A minibinder for a response regulatory domain from an Omnitrophica bacterium

The binder covers a surface near the C-terminal end of its target, a response regulatory domain-containing protein from an Omnitrophica bacterium. The surface spans two helices and the strand between them, with exposed aromatic and aliphatic side chains bordered by charged ones. Every structure and outcome here comes from computational prediction, so the effects on binding are informed guesses and none has been measured.

Target sequence: MPYIILLMEDDDVLRRYLAKLLRGDGFEVIEAPTIKTAVESVQEQKIDIVVADLKMPDDTAIGFMNKISDLRLHIPVIIMTAYGDWETYLEALDLGVCAYLNKPIEYSDLKEKIKIGLLKNKH

Starting design, 68 residues: DEEEREALIEELEELQKTAAEMGREIREKKKNPDSLSEEEKEELPEFVKNYIDFKSKVELIELELEEQ

Co-folded model of the target and the binder:
Amino acid sequence: MPYIILLMEDDDVLRRYLAKLLRGDGFEVIEAPTIKTAVESVQEQKIDIVVADLKMPDDTAIGFMNKISDLRLHIPVIIMTAYGDWETYLEALDLGVCAYLNKPIEYSDLKEKIKIGLLKNKH
Amino acid sequence: DEEEREALIEELEELQKTAAEMGREIREKKKNPDSLSEEEKEELPEFVKNYIDFKSKVELIELELEEQ
């Protein structure tokens, strides 16, 4: 069974590009252009890891992490961001973010962080 | 083997020491955010990112030792 990645990104071009690369590497990808659809997805099926843009049109990846914590879901979350103020980085650290990636995204870095997150979660 | 295990334990101890130093620095900056210079604020995102990556390396070594 392939690992299932929830990809939270509102930029349609970037989201489709990353999803194509991830599917090409054997992952299943659930695409979520909003926080609302992302929260629905984690309740509808098992998600192995989340890759999330920090800023989404209806909330932030921080807001998402709080929502899945309230649902008692323990899914590793990787945050992608172009806009990282220091307070946001500290907040994500306190919530146990799995990794940060700065935009523009290098796919090899994303793939590496996904592999690490999946290994840690298996244990 | 025992030599590989001992080498991993030594590496783990050094990485744990470094992670603790980074963690203390982060906690100090969080305690007094108004005292941070603009340079410190600009550097902190990369520092936090590196700290998270470093902790991941520690966890991977811990998992490897558990397999032995």

The binder's second helix runs from the target's W86, past Y89, L93 and Y100, to L119 and H123, with its first helix and connecting loop joining in near W86 and L90. All substitutions are in the binder, and each candidate is built on the best design so far and compared with it.

The binder's V48, in the second helix, rests against the target's Y89 and L93. What happens to binding if V48I is introduced?

Result: Predicted binding stays put, and the starting design is kept. Isoleucine keeps those contacts and reaches the target's L90. There seems to be room for an extra carbon, but little reward for it.

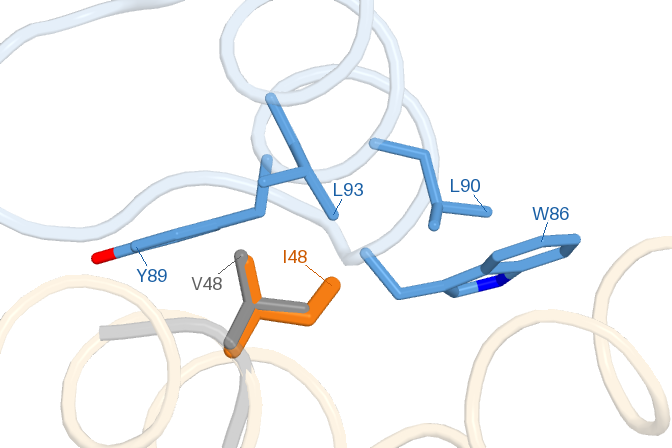
V48I beside the target's W86, Y89, L90 and L93, with the old side chain in gray, the new one in orange and target residues in blue. The close-ups each come from a single predicted structure, whose polar contacts are dashed; the text follows the consensus of the predictions, so the two can differ.

Farther along that helix, S56 hydrogen-bonds to the target's K120. What is the impact of S56N on binding strength?

Result: Predicted binding strength increases, and S56N is carried forward. Asparagine keeps the bond to K120, adds a hydrogen bond to the backbone of the target's C98 and lies against I116. Its amide can both donate and accept hydrogen bonds, which probably lets it link the target's strand region and last helix where serine is too short.

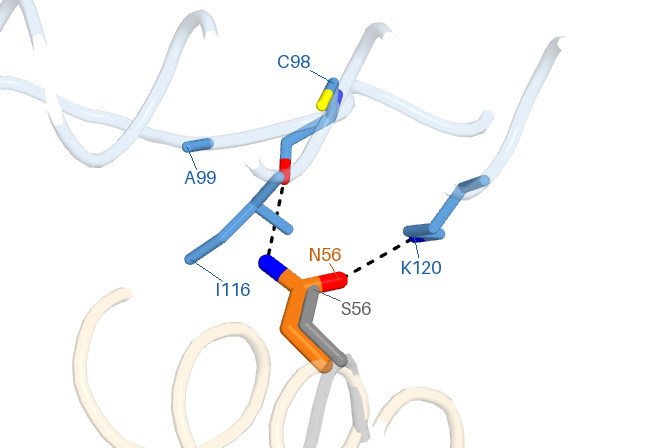
S56N with the target's C98, A99, I116 and K120.

L44, early in the second helix, sits against the target's W86 and L90. If the L44H variant were built, would it beat the best design so far?

Result: Probably not; it is predicted to fall far short and is dropped. No reliable bound arrangement emerges. A polar, rigid imidazole is likely a poor substitute for leucine between a tryptophan and another leucine.

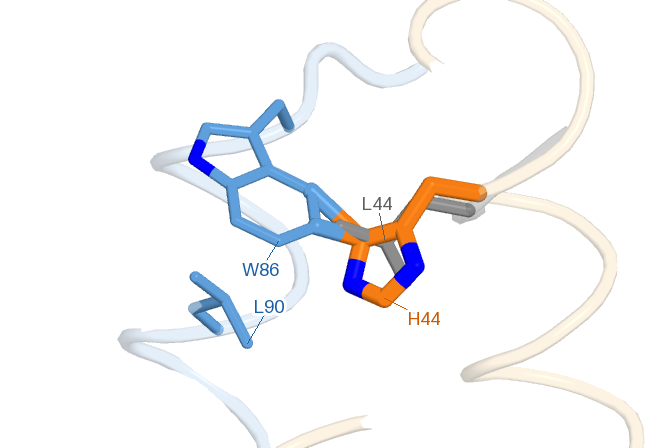
L44H with the target's W86 and L90.

K30, in the first helix, touches the target's L90 and forms a salt bridge with D94, while E46, in the second, hydrogen-bonds to the target's N102. Does K30R/E46Q improve binding, or is it a liability?

Result: It is a predicted liability and is set aside. Arginine retains lysine's contacts, but glutamine only grazes N102. The lost hydrogen bond may contribute, although this pair cannot show which substitution is responsible.

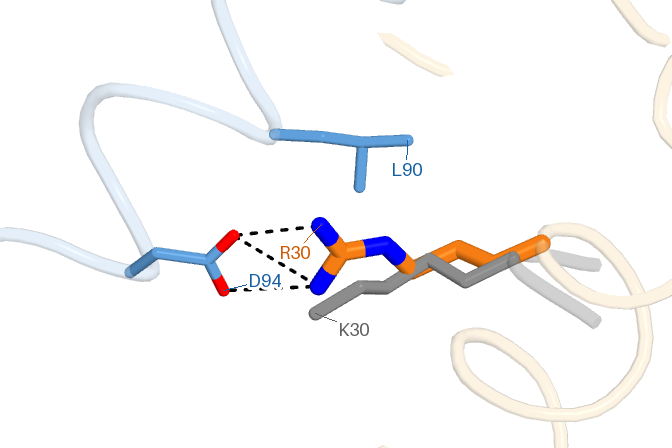
K30R with the target's L90 and D94.

P45, near the start of the second helix, nestles among the target's Y83, W86 and Y89. Does P45I damage the interface?

Result: Yes, predicted binding suffers badly, with no dependable placement on the target, so proline stays. Isoleucine is also hydrophobic, which suggests that shape matters here. Proline's compact ring can sit close against aromatic faces, and it also constrains the binder's backbone.

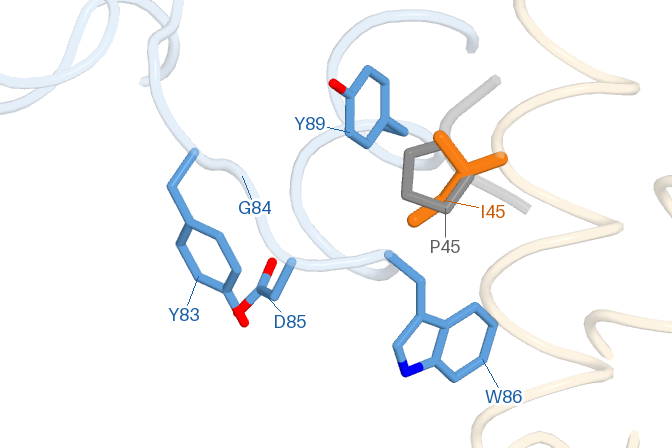
P45I with the target's Y83, W86 and Y89.

I26, in the first helix, meets the target's L93. E46 bonds to the target's N102, and E59 lies along the target's K120 in a salt bridge. Does I26L/E46S/E59D leave the target bound more firmly?

Result: No, less firmly in the prediction, and the candidate is discarded. Aspartate preserves the salt bridge, but leucine only brushes L90 and L93, and serine has no lasting contact. Looser packing at 26 or the missing bond at 46 could account for the decline.

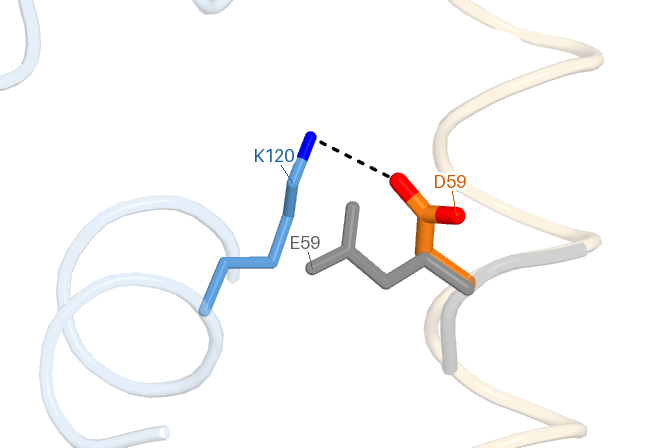
E59D with the target's K120.

The binder's E43 has no stable partner on the target, P45 sits among the target's aromatic rings, and L60 covers the target's I116 and L119. What happens to binding with E43K/P45A/L60H?

Result: Predicted binding decreases sharply, no credible complex forms, and nothing is kept. Losing proline is a suspect, given P45I, but so is placing polar histidine on an aliphatic patch. The charge reversal at 43 cannot be judged separately.

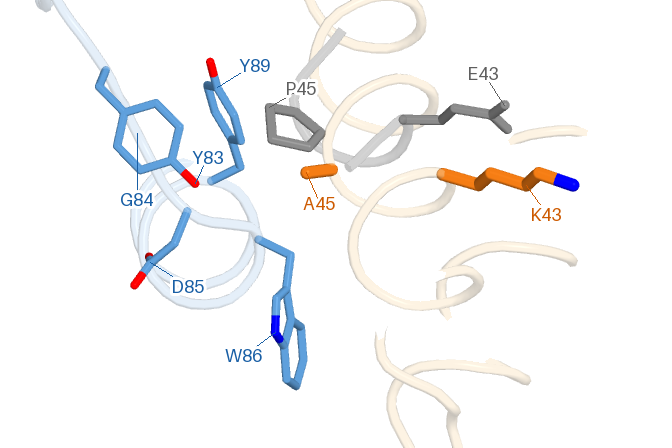
P45A and E43K with the target's Y83, W86 and Y89.

P45, with its contacts to the target's Y83, W86 and Y89, is next changed on its own to an acid. How does P45E affect binding strength?

Result: Predicted strength drops steeply, with no convincing docked structure, and the substitution is rejected. Burying a carboxylate among aromatic rings is probably costly. Since uncharged isoleucine also fares badly, the loss of proline's shape is the likelier common cause.

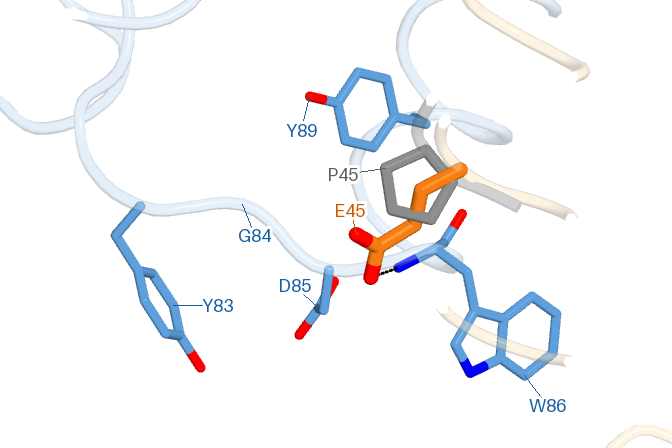
P45E with the target's Y83, G84, D85, W86 and Y89.

K41 leans on the target's W86, E43 makes no lasting contact, and N56 links the target's C98, I116 and K120. Would a K41E/E43L/N56R variant outdo the best design so far?

Result: Probably not; it is predicted to be much weaker, lacks a trustworthy binding position and is dropped. Arginine may be too long for asparagine's niche and would bring a positive charge beside K120. Glutamate at 41 may also cover tryptophan less well than lysine's long chain. The effects cannot be separated.

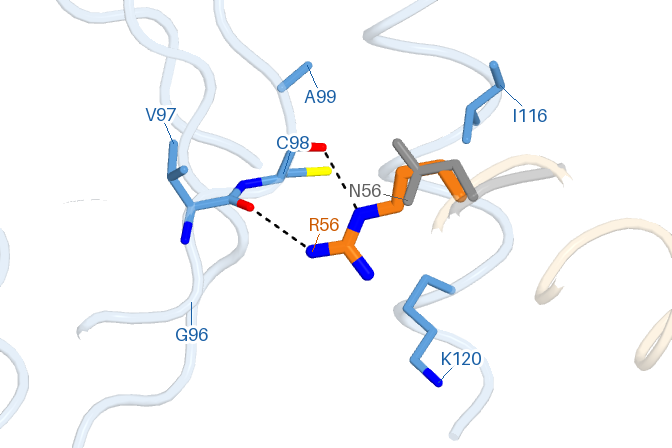
N56R with the target's C98, A99, I116 and K120.

E42, early in the second helix, only skims the target's Y83. Is E42D a help or a liability?

Result: Neither; it is predicted to be neutral and is not adopted. Aspartate has the same glancing contact. Shortening a side chain at the rim while keeping its charge probably changes little that the target senses.

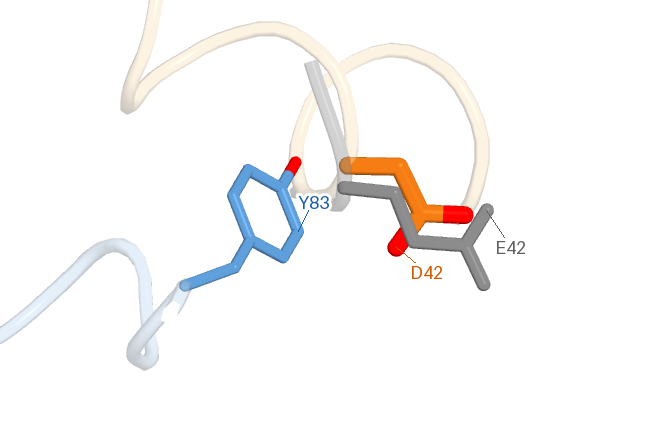
E42D with the target's Y83.

L60, late in the second helix, lies over I116 and L119 on the target's last helix. Does L60V harm the interface?

Result: No, predicted binding holds, and the best design so far is unchanged. Valine reaches the same residues, and the binder's L63 now touches L119 as well. A smaller hydrophobic group appears sufficient, perhaps because its neighbor shares the patch.

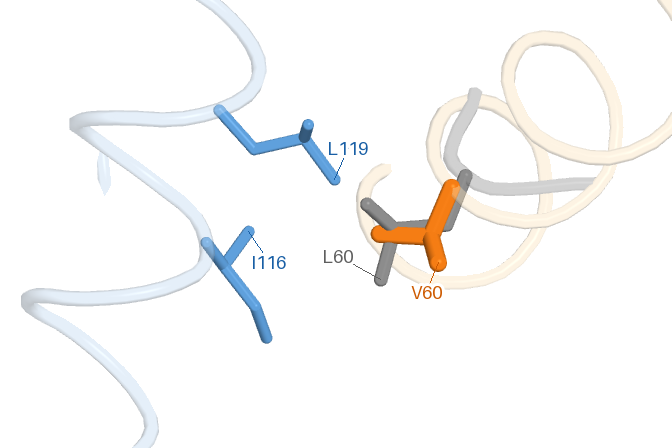
L60V with the target's I116 and L119.

V48 contacts the target's Y89 and L93, and E59 pairs with the target's K120. Is the target held more firmly with V48I/E59D?

Result: No, about as firmly according to the prediction, so neither is retained. Isoleucine again adds L90, and aspartate keeps the salt bridge. The flexible lysine can presumably meet either acid, which makes E59D an unlikely cause of the decline with I26L/E46S/E59D.

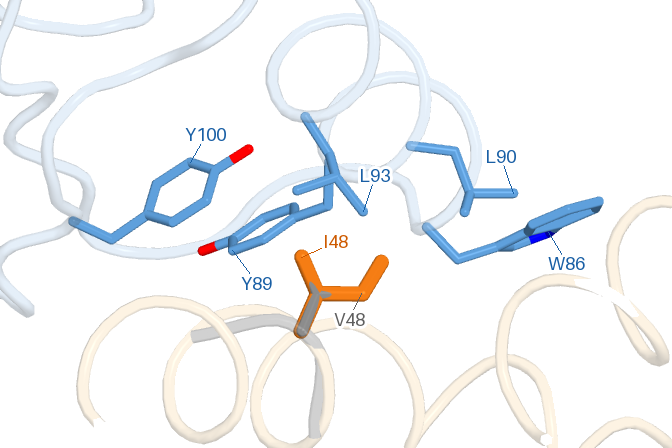
V48I with the target's W86, Y89, L90, L93 and Y100.

K49 lies against the target's Y100 and N102, one residue on from V48, which meets Y89 and L93, while E59 still pairs with K120. What does V48I/K49S/E59D do to binding?

Result: Predicted binding stays level, and the candidate is not taken forward. Positions 48 and 59 behave as in the previous candidate. Serine still touches Y100 but gives up N102, and the binder's L44 slips away from L90. Lysine's length and charge therefore seem dispensable at 49 in this setting.

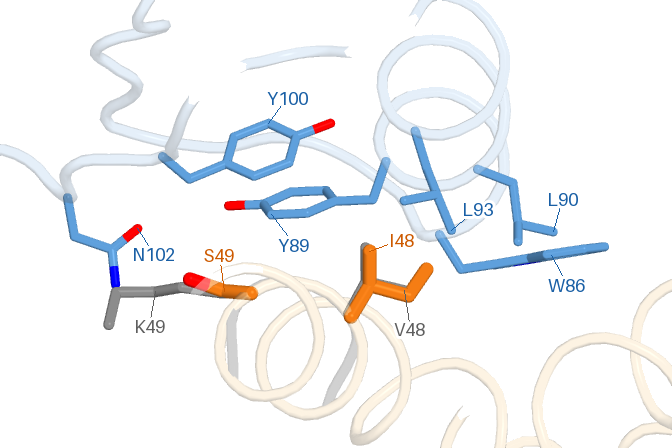
V48I and K49S with the target's Y89, L90, L93, Y100 and N102.

L60 covers the target's I116 and L119, and a turn later L63 meets the target's H123. What is the impact of L60V/L63I on binding strength?

Result: Predicted strength increases, and both substitutions are carried forward. Valine keeps leucine's partners, while isoleucine touches L119 as well as H123. Because L60V alone is neutral, the gain points to L63I, at least alongside valine. L63 also reaches L119 in the L60V candidate, so the advantage may lie in how the branched side chain fits, which the contacts alone do not reveal.

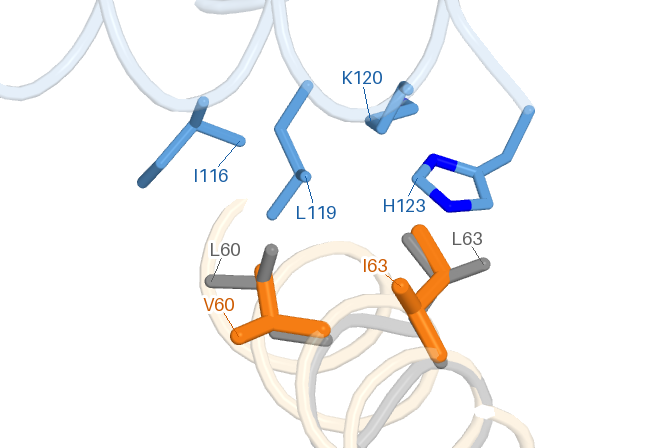
L63I and L60V with the target's I116, L119, K120 and H123.

K30 engages the target's L90 and D94, L44 touches W86 and L90, and I52, midway along the second helix, spans L93 and Y100. Would K30R/L44M/I52V beat the best design so far?

Result: Most likely, yes; predicted binding is stronger, and all three are kept. Arginine preserves the contact with L90 and the salt bridge. Methionine touches only W86 and valine only Y100, while the binder's V48 now reaches Y100 too. A smaller residue at 52 may let the helix settle differently, and methionine, unlike histidine, keeps 44 nonpolar. No single substitution can be credited, but K30R is evidently compatible with a gain.

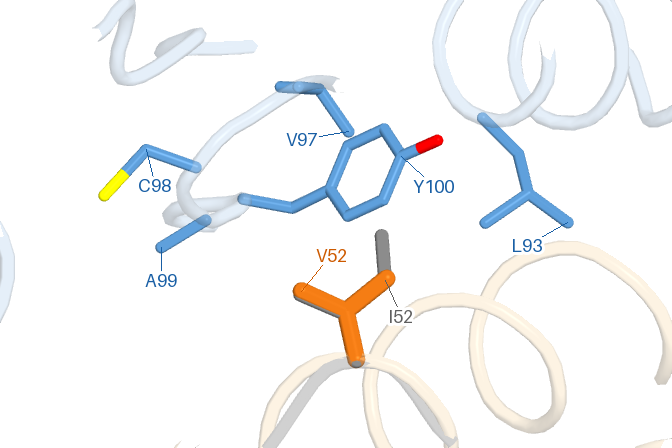
I52V with the target's L93, V97, C98, A99 and Y100.

P33, in the binder's loop, rests on the target's W86. E43 has no steady partner, and E46 hydrogen-bonds to the target's N102. Does P33A/E43D/E46Q improve binding or set it back?

Result: Neither; the prediction is about even, and the substitutions are left out. Alanine still meets W86, aspartate makes no lasting contact, and this time glutamine keeps the bond to N102. Position 46 thus seems not to need a charge, and E46Q is not consistently harmful.

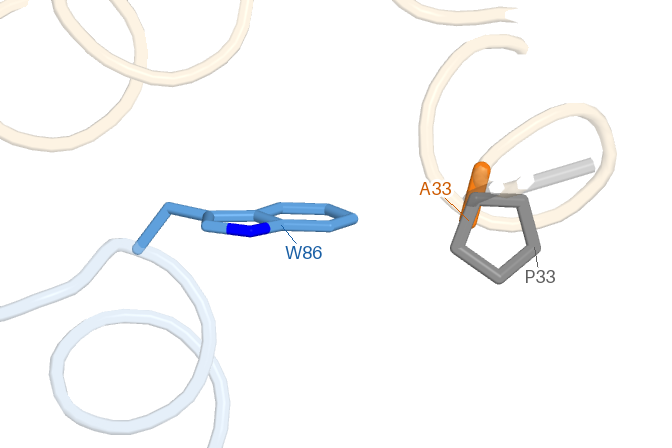
P33A with the target's W86.

I26 now only grazes the target's L90 and L93, P33 rests on W86, and D53 forms a salt bridge with the target's K113. Does I26K/P33S/D53L damage the interface?

Result: Yes, predicted binding suffers severely, no reliable complex is found, and the candidate is dropped. It puts a charge near the target's leucines, adds a polar group beside W86 and removes the acid that pairs with K113. Any of these could contribute.

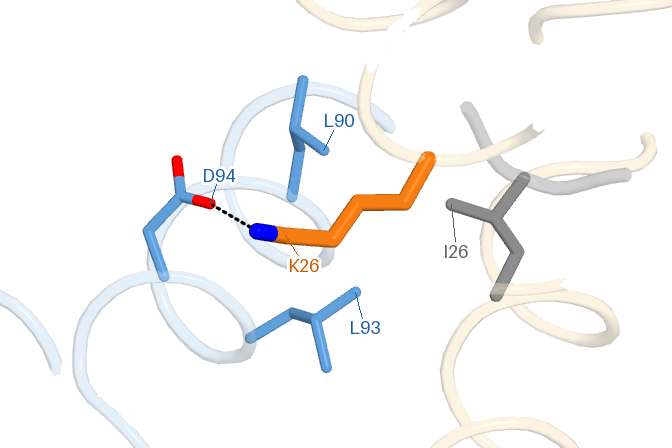
I26K with the target's L90, L93 and D94.

P45 now contacts the target's W86 and Y89, and I63 touches the target's L119 and H123. Does P45F/I63L give a firmer hold on the target?

Result: No, the predicted hold is much weaker, and neither is kept. Phenylalanine leaves W86 and lies against the target's T81, Y89 and N102, while leucine retains only H123. The binder's K49 also loses N102, and V60 loses I116. The bulky ring probably displaces the helix, consistent with the other poor results at 45, though undoing L63I may add to the loss.

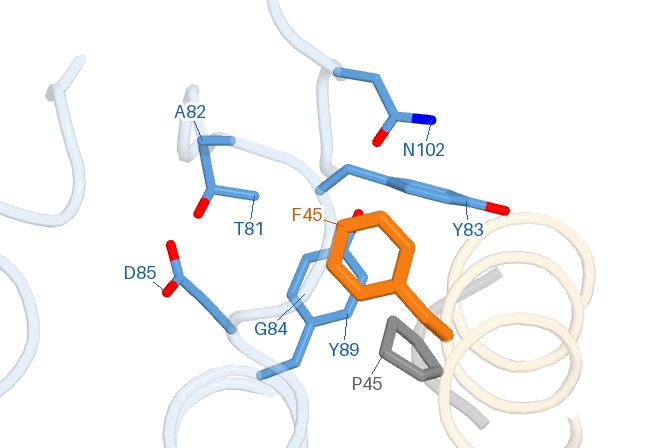
P45F with the target's T81, Y83, Y89 and N102.

L36, in the binder's loop, touches the target's W86, while Y51 covers L93 and V52 meets Y100. What happens to binding with L36G/Y51E/V52I?

Result: Predicted binding decreases greatly, with no well-defined placement, and the candidate is rejected. Isoleucine at 52 is present in earlier designs that dock, so suspicion falls mainly on the other two. Glycine strips cover from W86 and may loosen the loop, and glutamate replaces an aromatic ring with a charge beside L93.

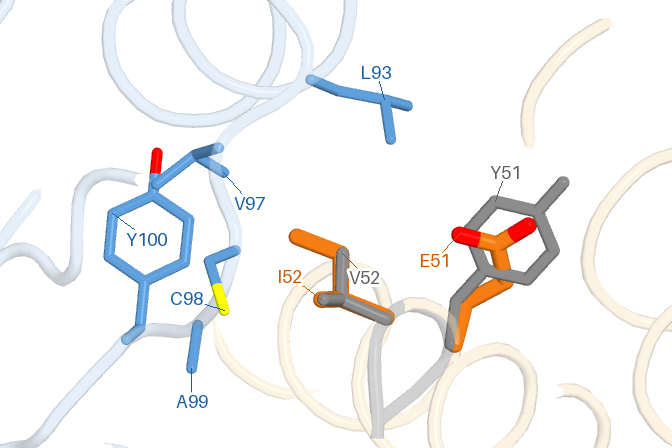
V52I and Y51E with the target's L93, V97, C98, A99 and Y100.

The best design overall carries K30R/L44M/I52V/S56N/L60V/I63 in place of the starting residues, the last arising from L63I. It is predicted to bind far better than the starting design, with a confidently modelled interface.

Final design: DEEEREALIEELEELQKTAAEMGREIREKRKNPDSLSEEEKEEMPEFVKNYVDFKNKVEVIEIELEEQ

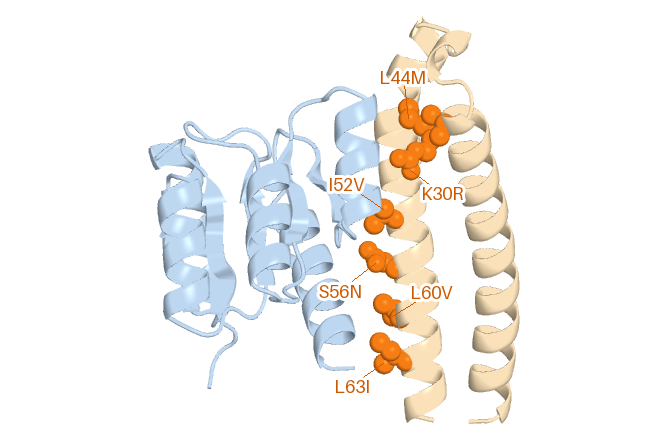
The whole final complex, with the target in pale blue, the binder in pale orange and the side chains that differ from the start as orange spheres.

What does this target want from a binder? The predictions favor close, largely nonpolar cover for its W86, Y89, L90, L93 and Y100. The binder's P45 is the clearest requirement, since every candidate replacing it fares far worse. Around it, the favored design has methionine at 44, leucine at 36, tyrosine at 51, small aliphatic residues at 33, 48 and 52, and the chain of K41 against W86. At the far end, the predictions favor valine at 60 with isoleucine at 63, over the target's I116, L119 and H123.

Among polar contacts, the best supported is asparagine at 56, reaching the target's C98 backbone and K120. The favored design also has a basic residue at 30 for the target's D94, acids at 53 and 59 for K113 and K120, and a hydrogen-bonding group at 46 for N102. Conservative changes at 42, 43, 48 and 59, and serine at 49, appear to be tolerated. The predictions argue against replacing P45 or putting histidine at 44. Less certainly, because these changes come in groups, they also argue against charged or polar residues at 26, 51 and 60, glycine at 36, arginine at 56 and losing the acid at 53.